Mutating a nanobody against an Entomospira FlbD family protein

The only arginine in the target sequence sits on a helix near the C terminus, in a site that mixes isoleucines with charged residues and also takes in a short strand. The target is a flagellar FlbD family protein from Entomospira, or possibly one domain of it, and the binder is a 126-residue nanobody.

Target sequence: MIKLTLQGKLKKEFYLNPHMIESIDATGSDVVIQLLSGKSIMVSEDVEAIQMSIIAYRKEIGCFKNEE

Starting nanobody: EVQLQASGGGLVQAGGSLRLSCAASGRTISNYIMAWFRQAPGKEREFVTAITASGGYTSYTDSVKGRFTISRDNAKNTVYLEMNSLKPEDTAVYYCATLGYDSSSSIYRFDDEDYWGQGTQVTVSS

A model of the two together, with the target as the first chain:
Amino acid sequence: MIKLTLQGKLKKEFYLNPHMIESIDATGSDVVIQLLSGKSIMVSEDVEAIQMSIIAYRKEIGCFKNEE
Amino acid sequence: EVQLQASGGGLVQAGGSLRLSCAASGRTISNYIMAWFRQAPGKEREFVTAITASGGYTSYTDSVKGRFTISRDNAKNTVYLEMNSLKPEDTAVYYCATLGYDSSSSIYRFDDEDYWGQGTQVTVSS
């Protein structure tokens, strides 16, 4: 699980299973995580912070081969 | 497709320094997360360090913190690993790699495979 922050006035923190991420879209002013479920989540973190959180997760579980 | 060539390895005495280079070809790496891994004889390949595309974030395995520094020169399409205060335990084949898909399109896809380069041998003698 990785910890993220919902974009908005409340800045609510939540945990996300990174295996559910289909893509991260930073085209606009906000960063949007597209999930495999078809849902999307707008977060306050920048793309590189999310990428490093995913790398920290992969390091913790020891998986730097093709994730299966 | 990206091709990665690691170089700069060699034999060095304990306490010494080496600088590894990883030259990329076939594709610019300016939008990739780049990493170094190593594999000691009889051991599994292990993560050493990573750097984000902008260079704004880095991560290091605990055993190398304060001794190793990752950097990148996107204009030269090259990643570096500066190794100081080397120990016999650092003896390994060092590999550079891309972690995941190209983020240059402002879209990152989680399911992409990592790409691995050829390794360079580092041997630290006492």
């Amino acid at each position: 699980m990785i910890k993220l922050t919902l974009q908005g006035k409340l800045k609510k923190e939540f945990y996300l299973n990174p295996h559910m991420i289909e893509s991260i879209d930073a085209t606009g002013s906000d960063v949007v995580i597209q999930l495999l479920s078809g849902k999307s989540i707008m977060v306050s973190e920048d793309v590189e912070a999310i990428q490093m959180s995913i790398i920290a997760y992969r390091k913790e579980i020891g998986c730097f081969k093709n994730e299966e | 497709e990206v091709q990665l060539q690691a170089s700069g390895g060699g034999l060095v005495q304990a306490g010494g320094s080496l600088r590894l280079s990883c030259a990329a070809s076939g594709r610019t790496i300016s939008n990739y997360i780049m990493a170094w891994f190593r594999q000691a004889p009889g051991k599994e390949r292990e993560f050493v360090t990573a750097i984000t595309a902008s260079g704004g974030y880095t991560s290091y395995t605990d055993s190398v913190k304060g001794r190793f520094t990752i950097s990148r020169d996107n204009a030269k399409n090259t990643v570096y690993l500066e190794m100081n205060s080397l120990k016999p335990e650092d003896t390994a084949v060092y590999y550079c790699a891309t972690l995941g898909y190209d983020s240059s399109s402002s879209i990152y896809r989680f399911d992409d495979e990592d790409y691995w380069g050829q390794g360079t041998q580092v041997t630290v003698s006492s």

Every structure and outcome here comes from computation, not from measurement. Each round mutates the template, meaning the best design so far, and is judged against it. Mutations are always in the binder, and numbering runs sequentially along each chain rather than by an antibody scheme.

Round 1. R109→F exchanges a positive charge in CDR3 for an aromatic ring. The starting design has no reliable placement on the target, so the arginine's partners are unknown. Predicted binding deteriorates versus the template. The variant cannot be placed either, leaving no contacts to explain the loss.

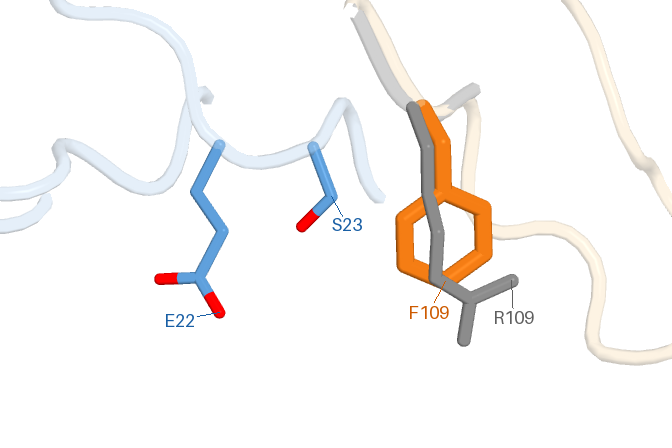
R109→F near target E22 and S23, with the old side chain in gray, the new one in orange and target residues in blue. Each close-up shows one of several predicted models, with close polar atoms joined by dashes; the text goes by what most predictions agree on, which may be fewer bonds.

Round 2. D114→G removes an acidic CDR3 side chain with no assignable contacts. Assessed computationally, the binder performs like the template. Its position stays uncertain, and shedding this charge seems insufficient by itself. The mutation is not kept.

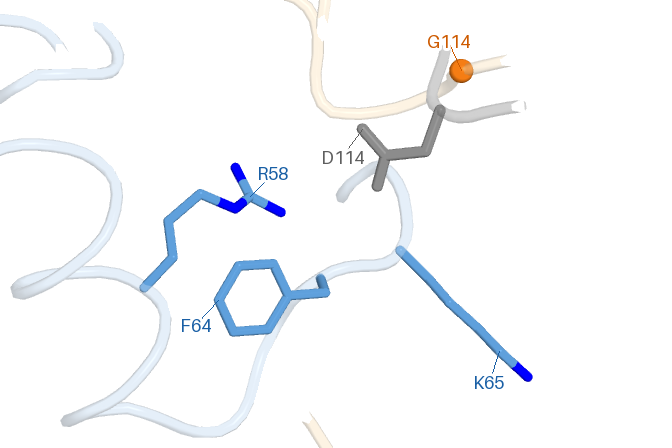
D114→G with target R58, F64 and K65.

Round 3. S54→R + S59→H enlarges two CDR2 serines whose partners are unresolved. The pair appears to have no effect on predicted binding. No definite arrangement emerges, so the result says little about either position, and both serines stay.

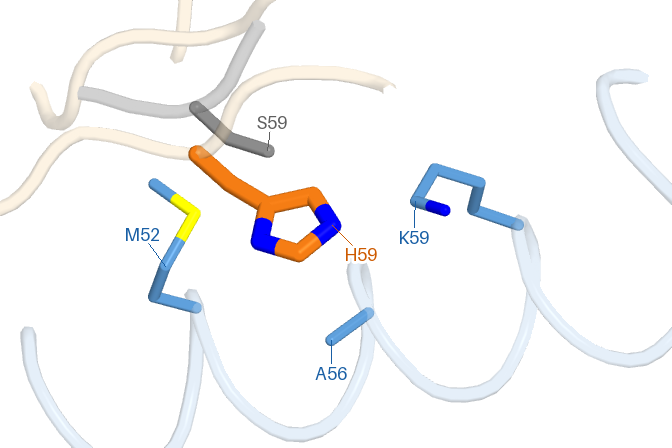
S59→H with target M52, A56 and K59.

Round 4. T52→A + F110→I takes a hydroxyl from CDR2 and an aromatic ring from CDR3, neither with known contacts. With both mutations in place, the modelled binder plausibly binds about the same, and the template is unchanged. The complex is still undefined, so this tolerance may only mean that there is no settled interface to damage.

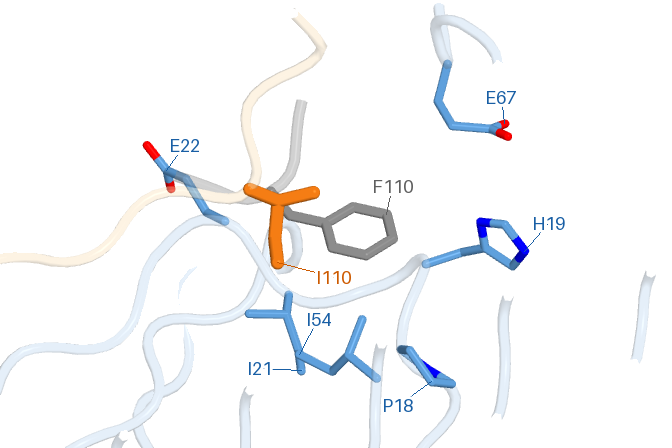
F110→I with target P18, H19, I21, E22, I54 and E67.

Round 5. L99→P replaces a leucine at the start of CDR3, again without assigned partners. Computed binding deteriorates versus the template. Proline restricts the backbone and removes an amide hydrogen, which could distort the base of the loop, but there is no trustworthy complex in which to check this.

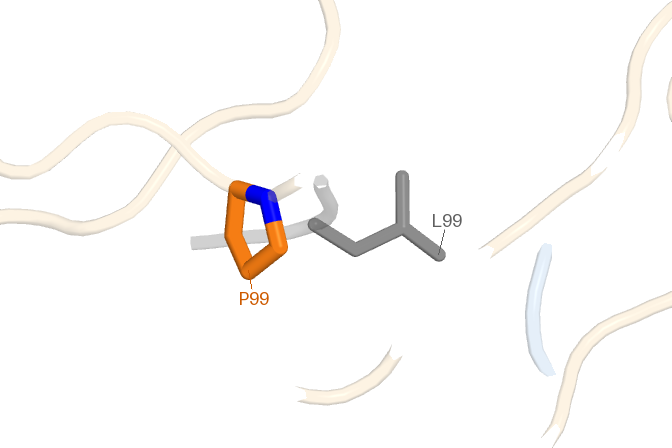
L99→P, with the old binder laid onto the new pose and no target residue near enough to draw.

Round 6. D114→L gives the still unplaced CDR3 aspartate a branched hydrophobic replacement. The binder is predicted to outperform the template and takes over that role. The complex is now well defined, with L114 grazing target R58. Since glycine also removes the charge but brings no gain, the benefit probably comes from leucine's nonpolar bulk, whether by meeting the arginine's long side chain or by shaping the loop.

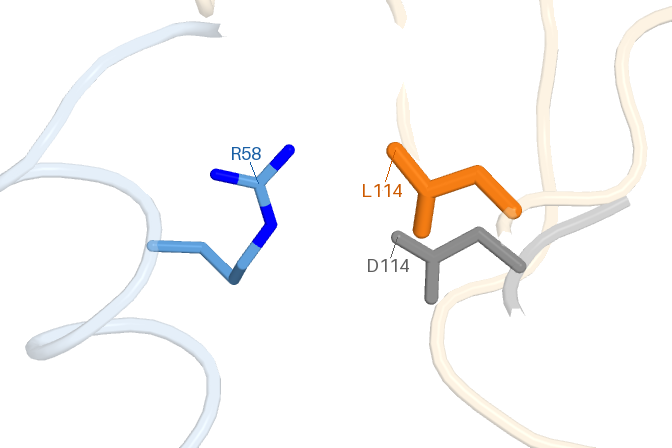
D114→L beside target R58, with the old binder laid onto the new pose.

Round 7. S54→D alters a CDR2 serine that now hydrogen-bonds to target E48. The mutation appears to impair predicted binding severely. The binder loses its defined placement. A likely cause is that aspartate replaces a hydrogen-bond donor with a negative charge facing another negative charge.

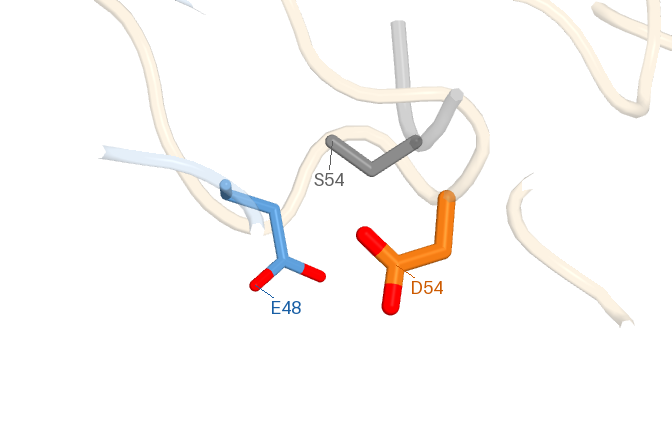
S54→D beside target E48.

Round 8. S54→H puts an imidazole ring in place of the same serine, the partner of target E48. With histidine there, the binder is expected to bind far worse. Again no dependable complex forms. Repulsion cannot explain both substitutions, so the broader inference is that this spot suits a small hydroxyl at the right distance from the glutamate.

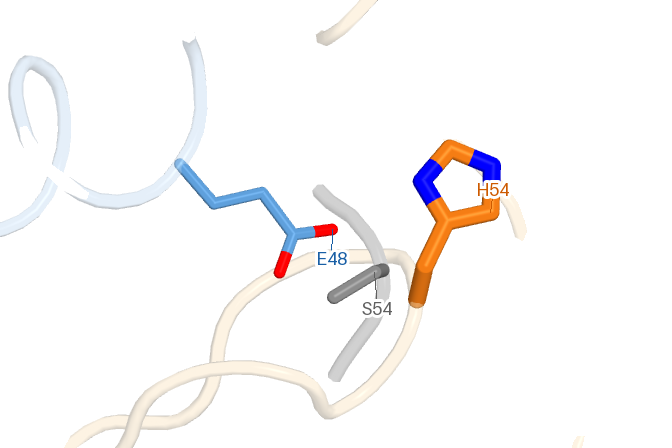
S54→H beside target E48.

Round 9. R109→F + D111→A removes opposite charges from CDR3. R109 only brushes target E22 and S23, while D111 has no consistent partner. Predicted binding improves over the template, and both mutations are carried forward. F109 keeps the same faint contacts, and A111 makes a main-chain hydrogen bond with the backbone of target I21. Elsewhere, binder R45 settles against target E68, and L114 against target R58 and E67. A less charged loop may lie closer to the target. R109→F alone is unfavorable in round 1, but that is a different template, so neither mutation can be given the credit.

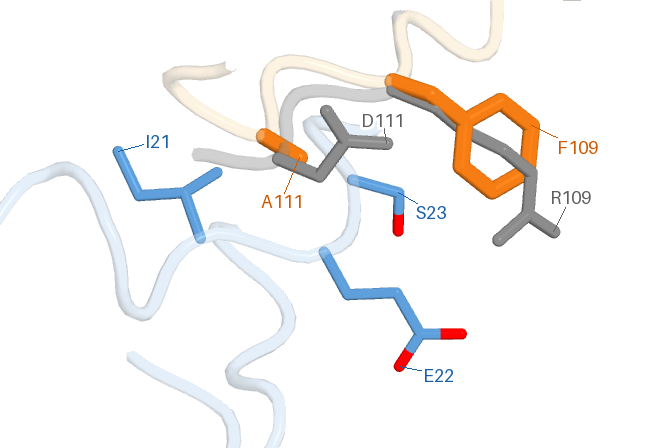
R109→F + D111→A with target I21, E22 and S23.

Round 10. D112→A trims a CDR3 aspartate that forms a salt bridge with target R58, rests against target P18 and Y57, and has a backbone hydrogen bond to target H19. In the prediction the binder outperforms the template, which it replaces. A112 nestles against target P18 and H19 and makes a backbone hydrogen bond to R58. The salt bridge proves dispensable, perhaps because it does not repay the cost of stripping water from a carboxylate in close quarters.

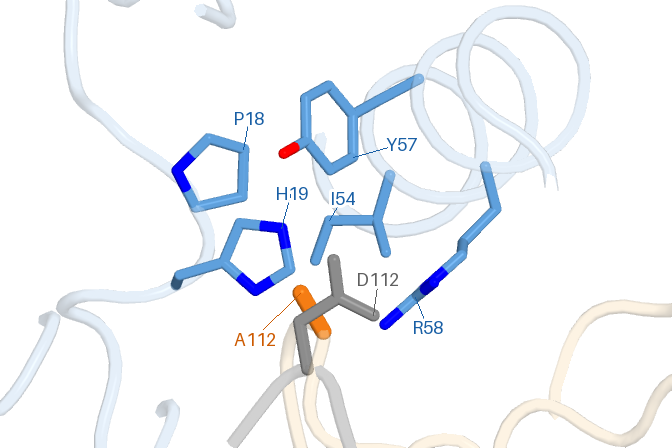
D112→A among target P18, H19, I54, Y57 and R58.

Round 11. Y57→K changes the binder's CDR2 tyrosine, which lies against target M52 and I55. The mutation appears to impair modelled binding and is dropped. K57 contacts target M52 and E48, with a backbone hydrogen bond to the latter, but leaves I55. Binder F47 gains target I55, T52 gains target M52, and Y108 pairs with the backbone of target I24, while L114 loses target E67. The additions evidently do not compensate, possibly because a broad ring covers this hydrophobic patch better than a flexible, charged chain.

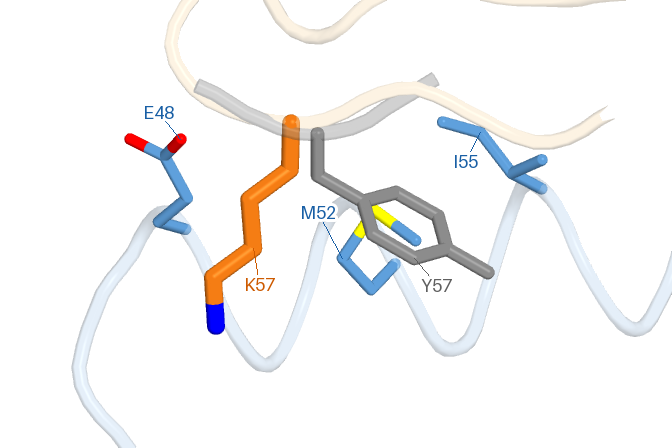
Binder Y57→K with target E48, M52 and I55.

Round 12. Y108→E puts an acid in place of a CDR3 tyrosine that leans on target I24. With glutamate there, the modelled binder plausibly binds the same, and the template keeps its tyrosine. E108 finds no lasting contact, which suggests that the ring's packing contributes little in this template.

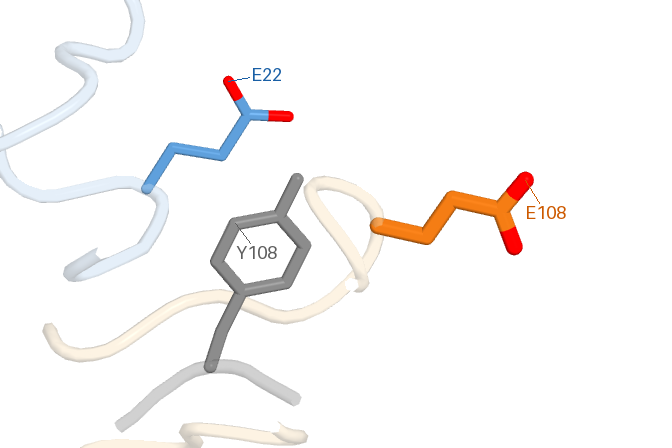
Y108→E near target E22, with the old binder laid onto the new pose.

Round 13. S59→W introduces the largest side chain at the end of CDR2, where serine lightly touches target I55 and K59. Predicted binding deteriorates sharply versus the template. The binder can no longer be placed with confidence. The light contact probably marks a narrow gap beside the helix, too tight for an indole ring.

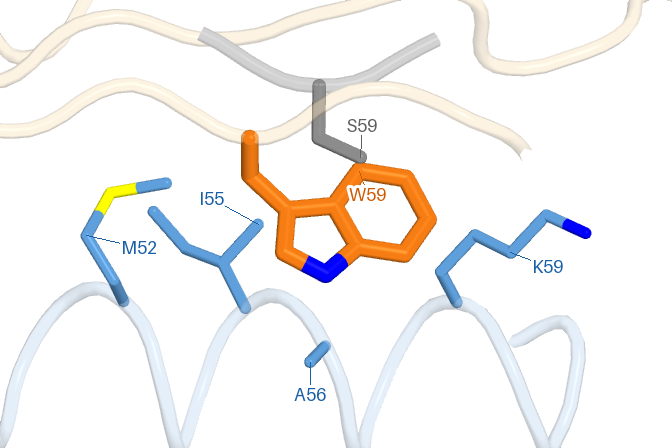
S59→W with target M52, I55, A56 and K59.

Round 14. A112→P changes the CDR3 alanine that sits against target P18 and H19 and has a backbone hydrogen bond to target R58. Assessed computationally, the binder underperforms the template by a wide margin. Its docking becomes uncertain. Both aspartate and alanine support backbone hydrogen bonds here, so proline's constrained ring and missing amide hydrogen may be incompatible with the local geometry.

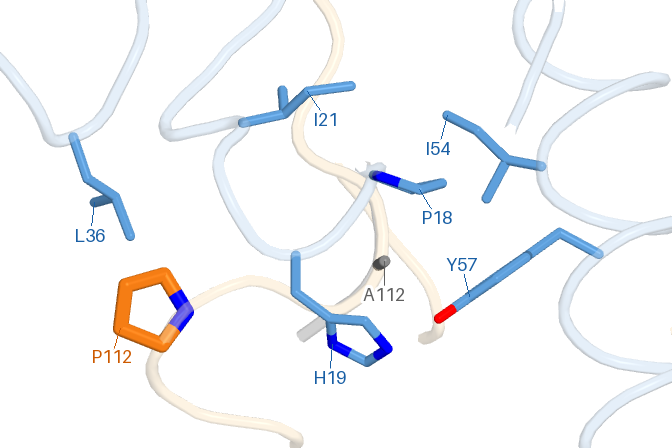
A112→P with target P18, H19, I21, L36, I54 and Y57, the variant laid onto the earlier design's pose.

Round 15. A111→G removes the methyl group from a CDR3 residue resting on target I21. The mutation appears to improve predicted binding and enters the template. G111 makes only glancing contact with target P18, I21 and I54, but nearby binder E113 now lies against target H19 and hydrogen-bonds to it. There are apparent costs, as E113 approaches the like-charged target E67 and L114 loses its contact with that residue. Glycine's small size and backbone freedom may let the whole loop seat better.

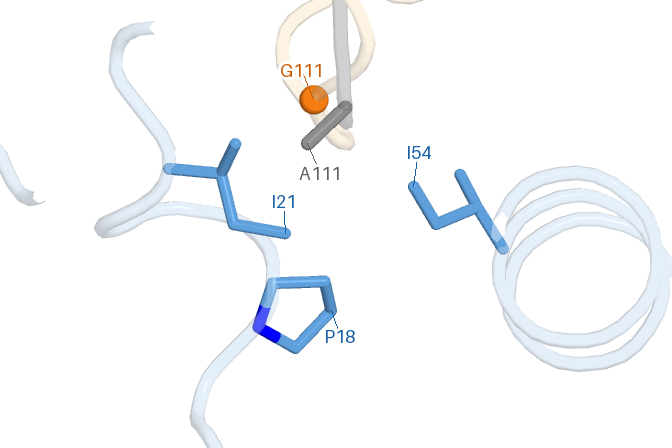
A111→G with target P18, I21 and I54.

Round 16. T52→S keeps the hydroxyl but removes the methyl of a CDR2 threonine that hydrogen-bonds to target E48 and fits against E48 and Q51. With serine in place, the binder is expected to bind far worse. No clear binding mode survives. The methyl probably supplies packing and holds the hydroxyl in position. The tolerance of T52→A in round 4 comes from a paired change in a design with no defined interface to lose.

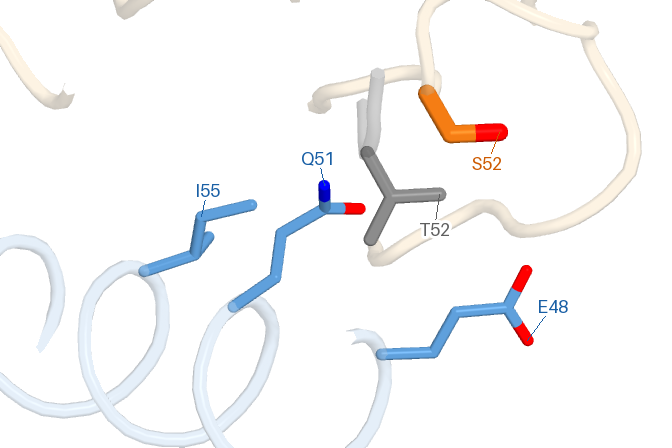
T52→S with target E48, Q51 and I55.

Round 17. I51→G deletes a CDR2 side chain at a position that only skims target I55. Computed binding deteriorates steeply versus the template. The placement becomes unreliable, which so slight a contact does not explain. This isoleucine usually points into a nanobody's core, so glycine may undermine the support for CDR2.

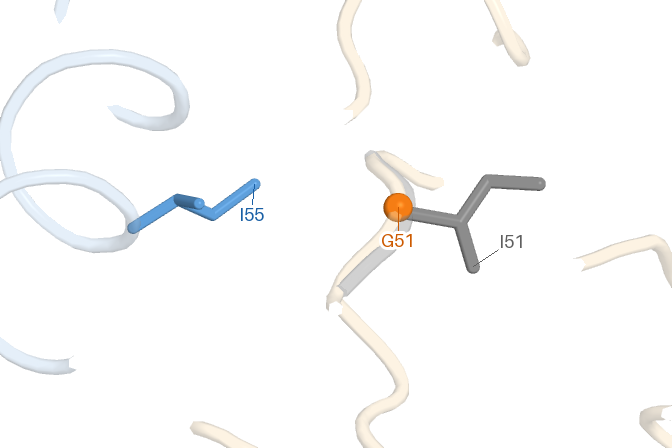
I51→G near target I55, the variant laid onto the earlier design's pose.

Round 18. T52→S + Y108→M changes both CDR2 and CDR3. T52 engages target E48 and Q51, while Y108 in this template contacts target I24 and V47 and shares a backbone hydrogen bond with I24. The binder is predicted to underperform the template greatly. It has no settled position on the target. T52→S alone produces a large loss too, so the effect of methionine cannot be read from this pair.

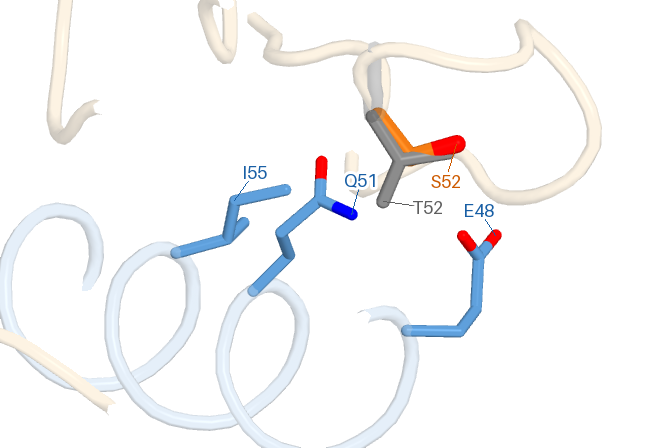
T52→S with target E48, Q51 and I55, the variant laid onto the earlier design's pose.

Round 19. F110→A removes a CDR3 ring that spans target I24 on the strand and Q51 on the helix. The mutation appears to impair predicted binding heavily. A110 holds no stable contact, and the binder shifts. Binder I107 picks up target I24, but in the framework Q39 and R45 lose their hydrogen bonds to target E68, and E44 parts from target K65. The ring likely acts as an anchor that orients the whole nanobody.

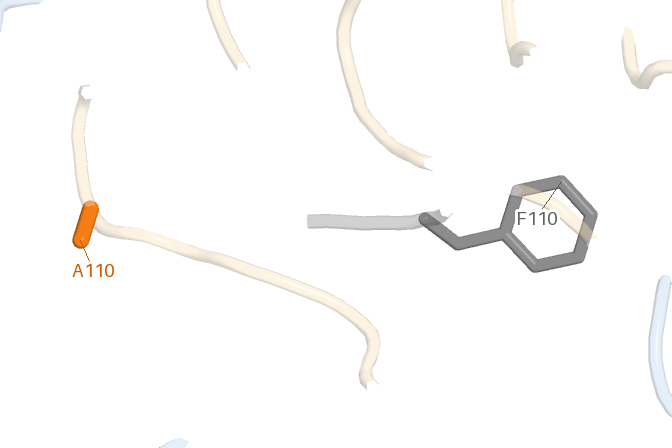
F110→A, with the old binder laid onto the new pose and no target residue near enough to draw.

The best design overall is the template from round 15, which carries R109→F + D111→G + D112→A + D114→L relative to the start. It is predicted to bind far better than the starting nanobody, through a confidently modelled interface.

Final nanobody: EVQLQASGGGLVQAGGSLRLSCAASGRTISNYIMAWFRQAPGKEREFVTAITASGGYTSYTDSVKGRFTISRDNAKNTVYLEMNSLKPEDTAVYYCATLGYDSSSSIYFFGAELYWGQGTQVTVSS

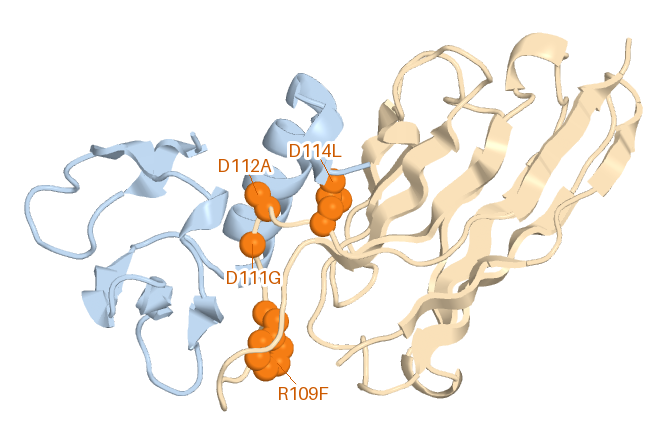
The whole final complex, with the target in pale blue, the binder in pale orange and side chains that differ from the start as orange spheres.

Against this target, the predictions favor a CDR3 with less charge and an aromatic anchor. Binder F110 bridges target I24 and Q51, while Y108 pairs with the strand through its backbone and seems less dependent on its side chain. Glycine at 111 and alanine at 112 suit the close approach to target P18, H19 and I21, and leucine at 114 suits target R58. F109 is part of the best design but has no demonstrated benefit of its own.

Along the target helix, the predictions favor threonine at binder 52 and serine at 54 as hydrogen-bond partners for target E48, tyrosine at 57 over target M52 and I55, a small residue at 59, and isoleucine at 51. The framework also takes part, with binder F37, R45 and W116 around target C63 and F47 against target R58 and K59, although no round mutates these positions. The changes they disfavor are proline at binder 99 or 112, an acid or a ring at 54, lysine at 57, great bulk at 59, and trimming I51, T52 or F110 once the interface has formed.